Substitutions in a minibinder against a bacterial PadR protein

The target, a bacterial protein containing a PadR transcription regulator N-terminal domain: MTQSQLDKIRLELRRGVLVLAVLASLKEAHYGYSLRKQLNDNGIEIDEGTLYPLIRRLAEQGLLDSEWQQGEGRERRYYQLSASGHSLLGQLTDEWQQLNGALSNLLGVKPEETA

The starting design, a 92-residue minibinder: SKVTAEEQREMDRFLFALTEAVAELLDIIISLAEGDPDLEDAYEEAERLLYDINRYVFIVEKSGDFERILRGVLKIRREAFELYDEVKRRRN

Modelled complex:
Amino acid sequence: MTQSQLDKIRLELRRGVLVLAVLASLKEAHYGYSLRKQLNDNGIEIDEGTLYPLIRRLAEQGLLDSEWQQGEGRERRYYQLSASGHSLLGQLTDEWQQLNGALSNLLGVKPEETA
Amino acid sequence: SKVTAEEQREMDRFLFALTEAVAELLDIIISLAEGDPDLEDAYEEAERLLYDINRYVFIVEKSGDFERILRGVLKIRREAFELYDEVKRRRN
Repeated sequence: MTQSQLDKIRLELRRGVLVLAVLASLKEAHYGYSLRKQLNDNGIEIDEGTLYPLIRRLAEQGLLDSEWQQGEGRERRYYQLSASGHSLLGQLTDEWQQLNGALSNLLGVKPEETA
Repeated sequence: SKVTAEEQREMDRFLFALTEAVAELLDIIISLAEGDPDLEDAYEEAERLLYDINRYVFIVEKSGDFERILRGVLKIRREAFELYDEVKRRRN
């Protein structure tokens, strides 16, 4: 298995988690650079070549609103959840919790090993 | 001789729109080439160009070196159009 093939498998695993993380972060307005920084600061490492296609897709699906705003020093394109985006975030949060429980059972890992 | 704040804003908006249009073209090329073993080279080139154009969007947001960034984006745009024409020709 090449490194490129392994990286594709890792991306597949992360793609759903990344969507949830981006939606959660965009409860507040961010431009692309500030969003990437917030994700990295929270332990979700993503490069800009991966992040921007995801932002664009979510905006095209109507899940994000965007506008030009005067930021520090210059105007930037800011993104924030639309009403539909807020609704989806809630639904995906619930689904994530169900999936996490199911995966823990399949992997034989208890959420808390020491009680 | 220096660019005004208004001119800078217009240039940034133009550059952002241009990069979005190029990225959309590359997405179309990827969709046309995906899964076709005869087009694997075109698929890989389109993915490389898409990665590069998205990095320019990041650079535009981080800095304001408009002329250098515009030249890079226009080069990718030309390469994307050439690749699109090649893919359409090879698909018939």

The site spans a helical patch of the target, including Y33, E48, Y52 and R56, and a strand region carrying W68 and the charged run R74, E75, R76 and R77. The binder meets it mainly with helices 1 and 2. All structures and binding outcomes here are computed predictions, and none comes from an experiment.

Each candidate is made from the incumbent, the best design so far, and compared with it. Residues belong to the binder unless they are marked as the target's.

1. What do F16->W in helix 1 and R55->E in helix 2 do to the starting design? Predicted binding is reduced, and the start remains the incumbent. F16 rests against target W68 and R77, and R55 forms a salt bridge with target E48. The candidate cannot be placed reliably. Glutamate may repel target E48, or tryptophan may be too bulky for the space.

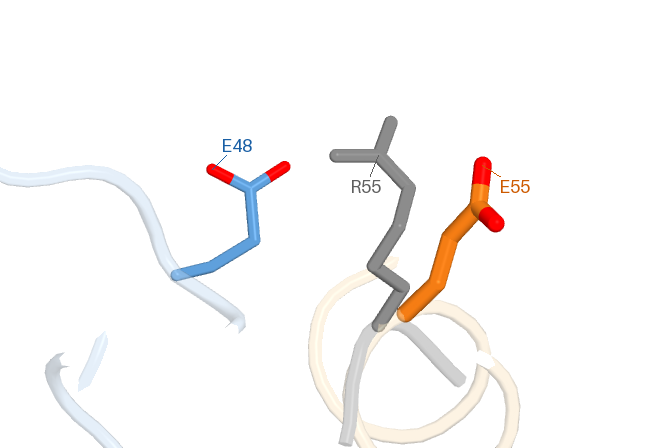
R55->E beside target E48, with the candidate laid onto the earlier pose; the old side chain is gray, the new one orange and the target blue. The close-ups each come from a single predicted structure, whose polar contacts are dashed; the text goes by what most predictions agree on, which may be fewer bonds.

2. How does helix 1 take R9->N, D12->V, R13->F and F16->T? The candidate is predicted to bind more weakly and is set aside. In the incumbent, R9 and R13 pair with target E75, D12 pairs with target R74, and R13 and F16 lie against target W68. The new arrangement is uncertain, plausibly because complementary charges and an aromatic ring disappear together.

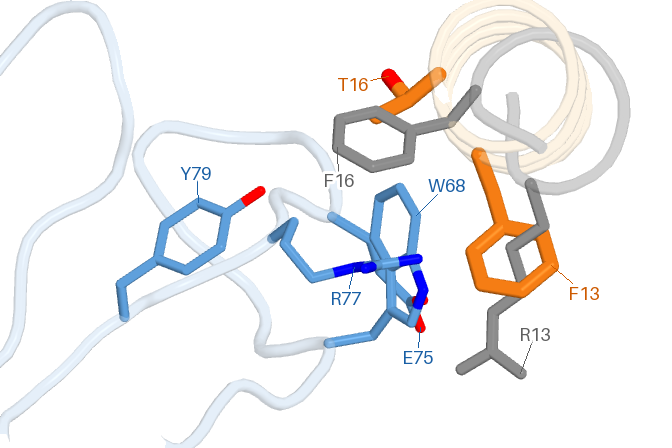
R13->F and F16->T with target W68, E75, R77 and Y79.

3. What follows from V57->F alone, in helix 2? The modelled interface improves, and this candidate becomes the incumbent. Valine contacts only target Y52, whereas phenylalanine also reaches target R56. The larger ring probably suits a surface formed by a tyrosine and an arginine. Elsewhere, E61 gains a backbone hydrogen bond to target R74, and E24 no longer sits near the like charge of target E60.

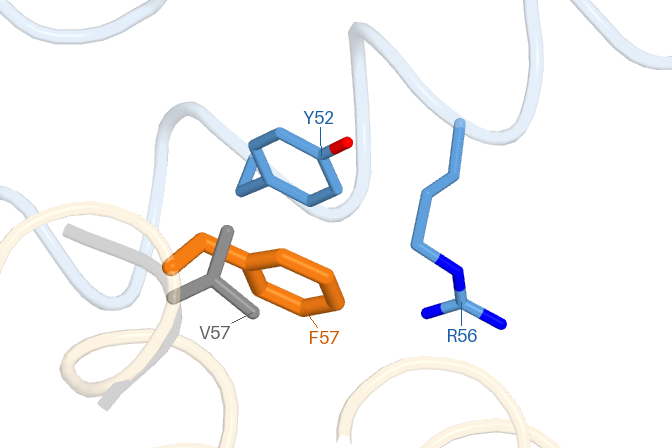
V57->F with target Y52 and R56.

4. Does E24->Q in helix 1 make a difference? Predicted binding is essentially unchanged, so the incumbent keeps E24. Glutamate and glutamine both just graze target R56, which suggests that the charge at this peripheral position matters little.

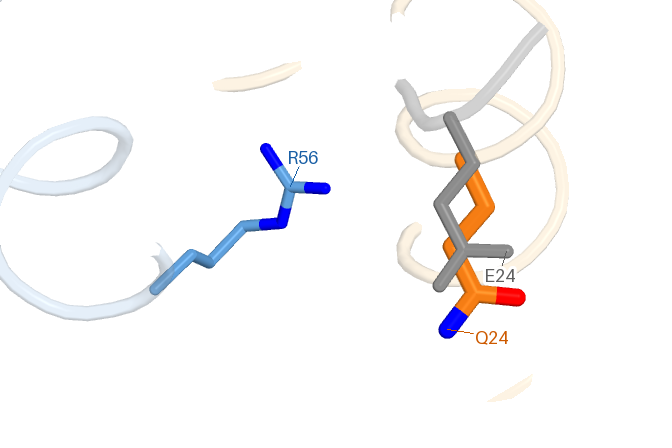
E24->Q with target R56.

5. What happens with D12->P and D27->Q in helix 1, E61->Y in helix 2 and S63->K in the following loop? Computed binding goes down sharply, and none is kept. D12 and D27 form salt bridges with target R74 and R56 respectively, E61 hydrogen bonds to the backbone of target G32 and Y33, and S63 has a backbone hydrogen bond to target R74. No dependable complex emerges afterward. Proline may distort the helix, and losing acids near target arginines may add to the cost.

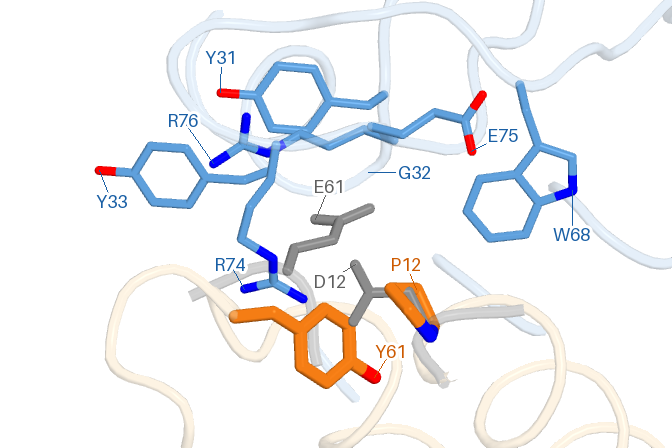
E61->Y and D12->P, laid onto the earlier pose, with target G32, Y33, W68, R74 and R76.

6. How do D27->E and F57->L compare with the incumbent? The modelled interface deteriorates, and the pair is dropped. E27 preserves the salt bridge to target R56, but L57 touches only target Y52 and no longer reaches that arginine. Losing the ring is the likelier cause, though it is not isolated. New hydrogen bonds from N54 to target R56 and from E61 to target Y52 do not compensate.

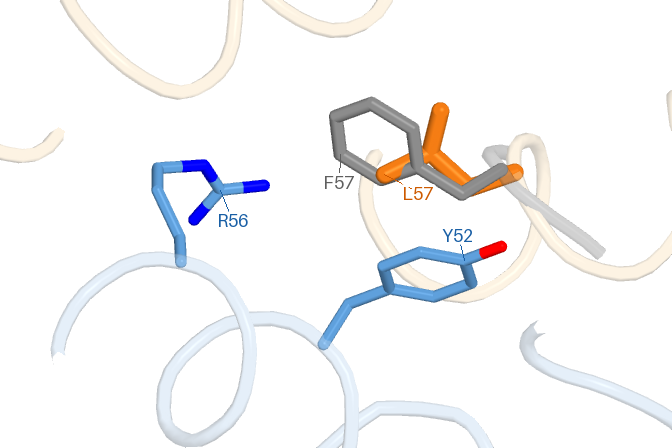
F57->L with target Y52 and R56.

7. What is the effect of R13->T with E20->Q, both in helix 1? Predicted binding is greatly reduced, and the incumbent stands. R13 lies against target W68 and pairs with target E75, while E20 has no stable partner. The candidate's placement is unresolved, but short, neutral threonine seems unable to do either of arginine's jobs.

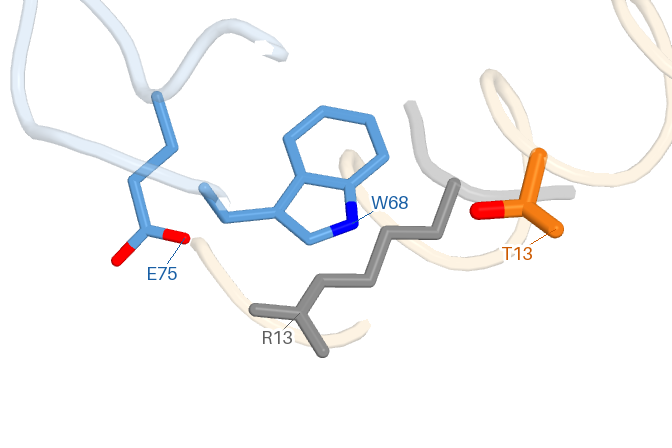
R13->T with target W68 and E75.

8. Where do I30->V in helix 1 and V60->I in helix 2 lead? Computed binding goes up, and both substitutions enter the incumbent. Position 30 has no lasting target contact before or after, and position 60 keeps its backbone hydrogen bond to target R74, so their own contacts do not explain the gain. N54 leaves target G49 and gains a hydrogen bond to target R56, perhaps reflecting a small shift in helix packing.

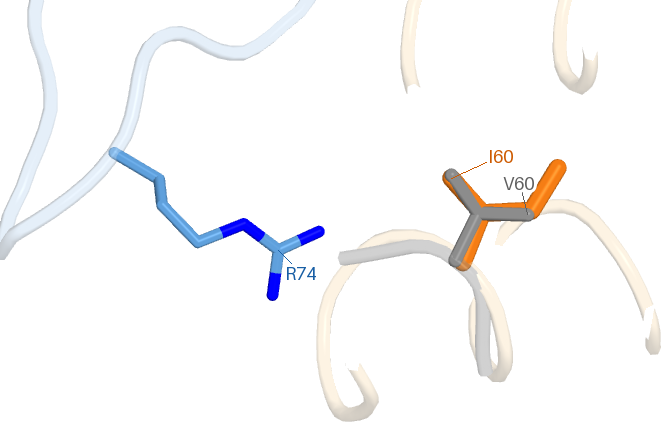
V60->I with target R74.

9. What comes of E61->F and K62->R in helix 2, G64->D in the loop and F66->Y in helix 3? This candidate is predicted to bind more tightly and takes over as incumbent. Position 61 trades its hydrogen bonds to the backbone of target G32 and Y33 for packing against target W68, R74 and R76. The hydroxyl of Y66 allows a new hydrogen bond to target R74. R62 retains lysine's salt bridge with target E48, and D64 has no regular contact. The new packing and hydrogen bond are both plausible contributors, but their shares cannot be separated.

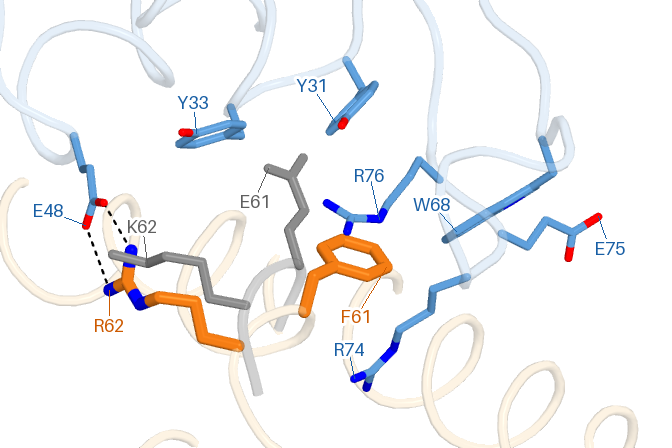
E61->F and K62->R with target Y33, E48, W68, R74 and R76.

10. What if Q8->R in helix 1 accompanies the reversal F61->E? Predicted binding is reduced, so Q8 and F61 stay. E61 recovers its hydrogen bonds to target G32 and Y33 but lacks the ring's packing against target W68 and R74. Where Q8 lay against target R74, R8 brings a like charge close. Either change could account for the decline.

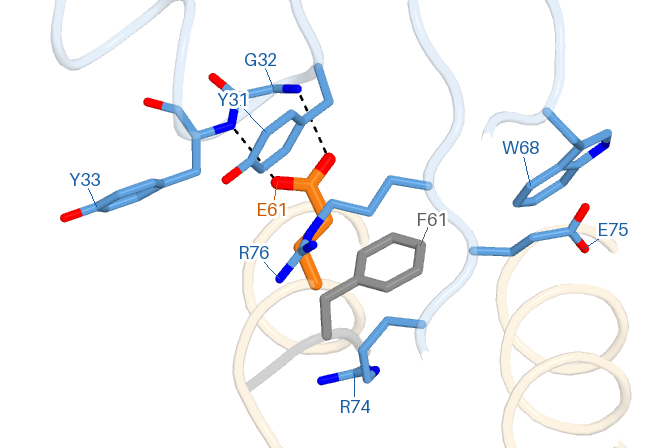
F61->E with target G32, Y33, W68, R74 and R76.

11. How does a candidate with F16->G and A23->M in helix 1 fare? The modelled interface deteriorates severely, and neither is adopted. F16 nestles among target Y52, W68 and R77, and A23 sits against target R56. The candidate finds no convincing position. Glycine removes the ring and tends to destabilize helices, while methionine may crowd the arginine.

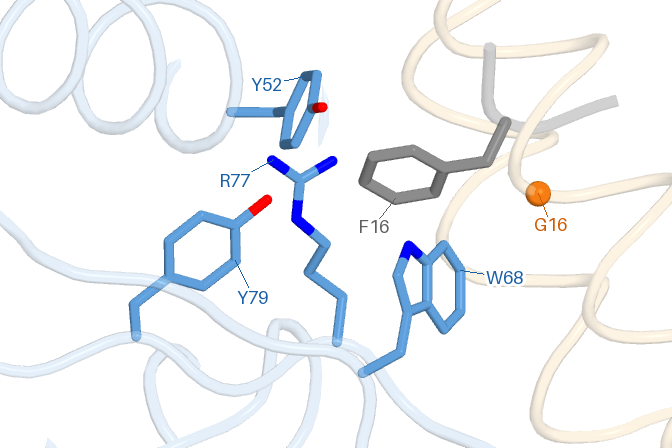
F16->G with target Y52, W68, R77 and Y79.

12. What results from D27->Y and S63->D? Computed binding goes down steeply, leaving the incumbent in place. Y27 touches target R56 but cannot form the salt bridge, and D63 loses the backbone hydrogen bond to target R74. A23, N54 and F57 also lose their contacts with target R56, although E24 now pairs with it. The whole arrangement around that arginine appears disturbed.

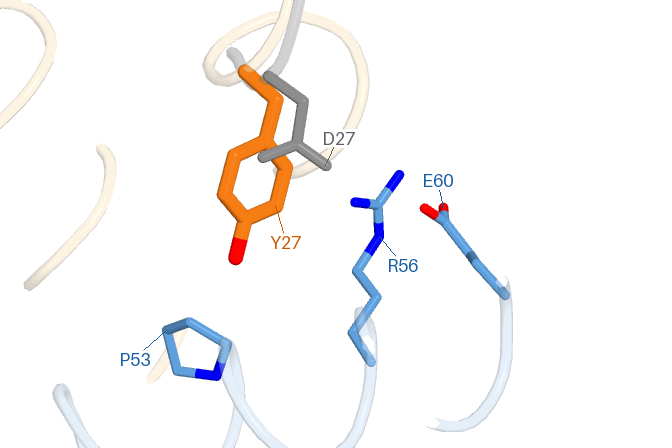
D27->Y with target P53, R56 and E60.

13. What do the leucines in A23->L and F58->L do? The candidate is predicted to bind far more weakly and is discarded. In helix 2, F58 covers target G32, Y33, E48 and Y52, and leucine loses the tyrosines. L23 adds contact with target Y52, but N54 and F57 let go of target R56. Lost aromatic packing and extra bulk at position 23 may both be responsible.

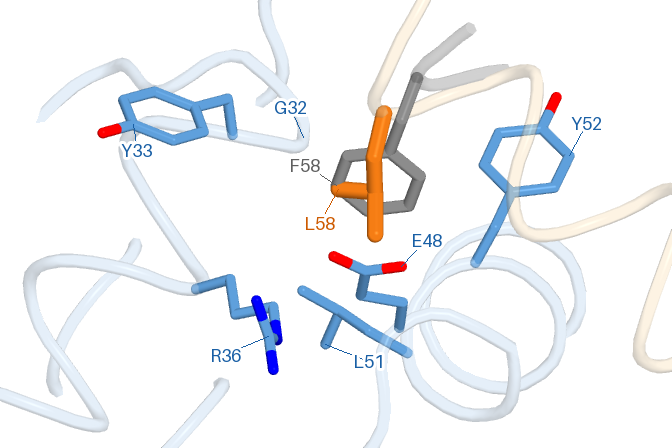
F58->L with target G32, Y33, E48 and Y52.

14. How does helix 2 respond to R55->Q and F57->Y? Computed binding goes down, and the incumbent is retained. R55 lies against target E48, whereas Q55 only brushes target G49. Y57 keeps the ring's contacts with target Y52 and R56. This points toward the loss of arginine, though a cost from the added hydroxyl cannot be excluded.

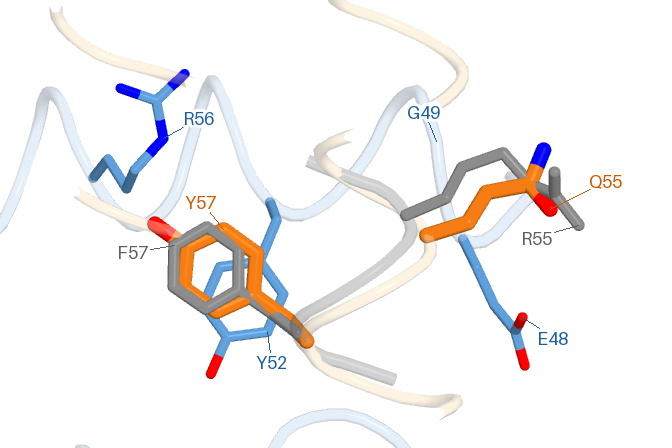
F57->Y and R55->Q with target E48, G49, Y52 and R56.

15. What is the combined effect of D27->M, N54->H, I60->L and F61->I? Predicted binding is much reduced, and none carries forward. In the incumbent, D27 and N54 make polar contacts with target R56, I60 and F61 make backbone hydrogen bonds to target R74, and the F61 ring meets target W68. The candidate's own contacts are too uncertain to read, so either region could be at fault.

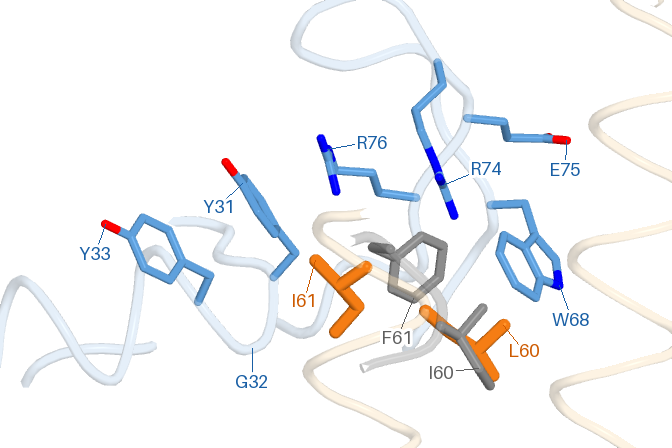
F61->I and I60->L with target Y31, W68, R74 and R76.

16. How do D12->F and R55->K work together? The modelled interface deteriorates markedly, so the incumbent holds. F12 gives up the salt bridge to target R74 and only skims the strands. Q8 and F61 stop packing against that arginine and Y66 loses its hydrogen bond, suggesting that D12 positions it for them. K55 keeps a positive charge but loses contact with target E48. A new salt bridge from E20 to target R77 does not offset this.

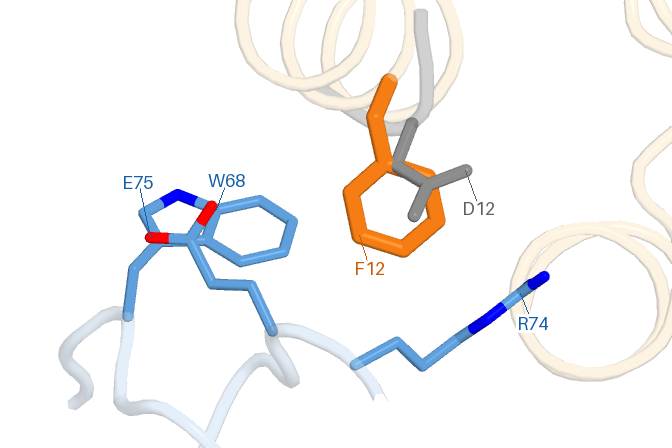
D12->F with target W68, R74 and E75.

17. What about F16->N paired with R55->L? Much weaker binding is predicted, and both are rejected. The candidate has no trustworthy docked position. Small, polar asparagine probably cannot replace the ring against target Y52, W68 and R77, and leucine offers no charge to complement target E48, the neighbor of R55.

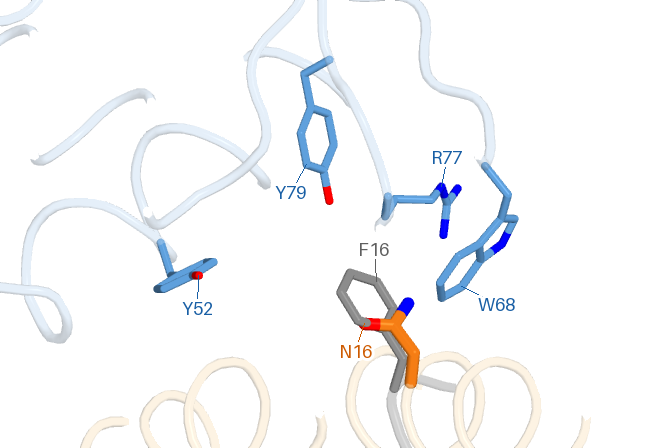
F16->N with target Y52, W68, R77 and Y79.

18. What does D12->E yield alongside F57->L? Computed binding goes down by a wide margin, and the incumbent stays. E12 still pairs with target R74, but Q8 loses contact with it. L57 again keeps target Y52 and loses target R56, as in candidate 6. That repetition implicates the missing ring, though the longer acid may also cost something. R55 gains a salt bridge with target E48, without making up the loss.

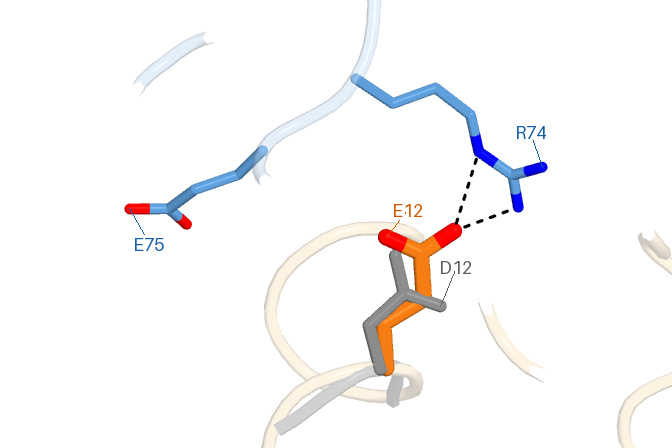
D12->E with target R74 and E75.

19. How do R13->N and A23->E affect the design? Predicted binding is strongly reduced, and neither is kept. With no reliable complex to inspect, the old contacts are the only guide. Asparagine likely forfeits R13's packing against target W68 and cannot form its salt bridge with target E75. Glutamate could attract target R56 but may not fit where alanine does.

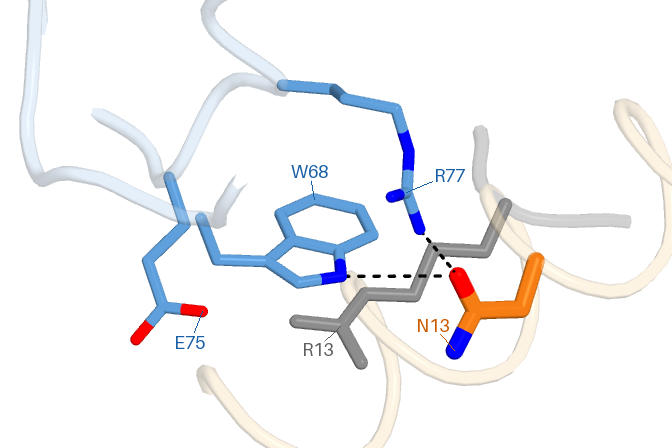
R13->N with target W68, E75 and R77.

The best design overall is candidate 9, which carries I30->V, V57->F, V60->I, E61->F, K62->R, G64->D and F66->Y. It is predicted to bind far more tightly than the start, and its interface is modelled with confidence.

Its sequence: SKVTAEEQREMDRFLFALTEAVAELLDIIVSLAEGDPDLEDAYEEAERLLYDINRYFFIIFRSDDYERILRGVLKIRREAFELYDEVKRRRN

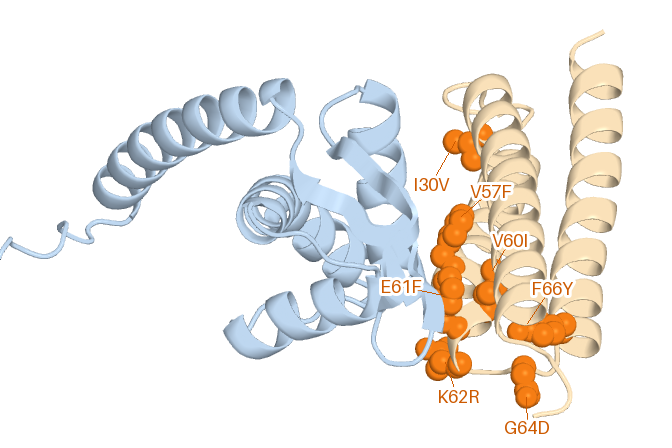
The whole final complex, with the target pale blue, the binder pale orange and side chains that differ from the start as orange spheres.

Against this target, the predictions favor aromatic packing bordered by complementary charges. Phenylalanines at binder positions 16, 57, 58 and 61 together cover target Y33, Y52, W68 and the nearby arginines. The evidence is cleanest for F57, the only gain traced to a single substitution; the other preferences are inferred from combined changes.

Target R56 and R74 each appear to want a cluster of partners. Target R56 is met by an acid at 27, a small side chain at 23, asparagine at 54 and the F57 ring. Target R74 is met by aspartate at 12, neutral Q8, F61, Y66 and backbone hydrogen bonds around the end of helix 2. Arginine is favored at 13, against target W68 and E75, and the best design also places arginines at 55 and 62, facing target E48. V30 and I60 help as a pair for unclear reasons, and position 24 tolerates glutamine.

The predictions argue against shrinking the interface rings, replacing R13 with a short neutral residue, removing the acids at 12 and 27, enlarging A23, or adding positive charge beside target R74.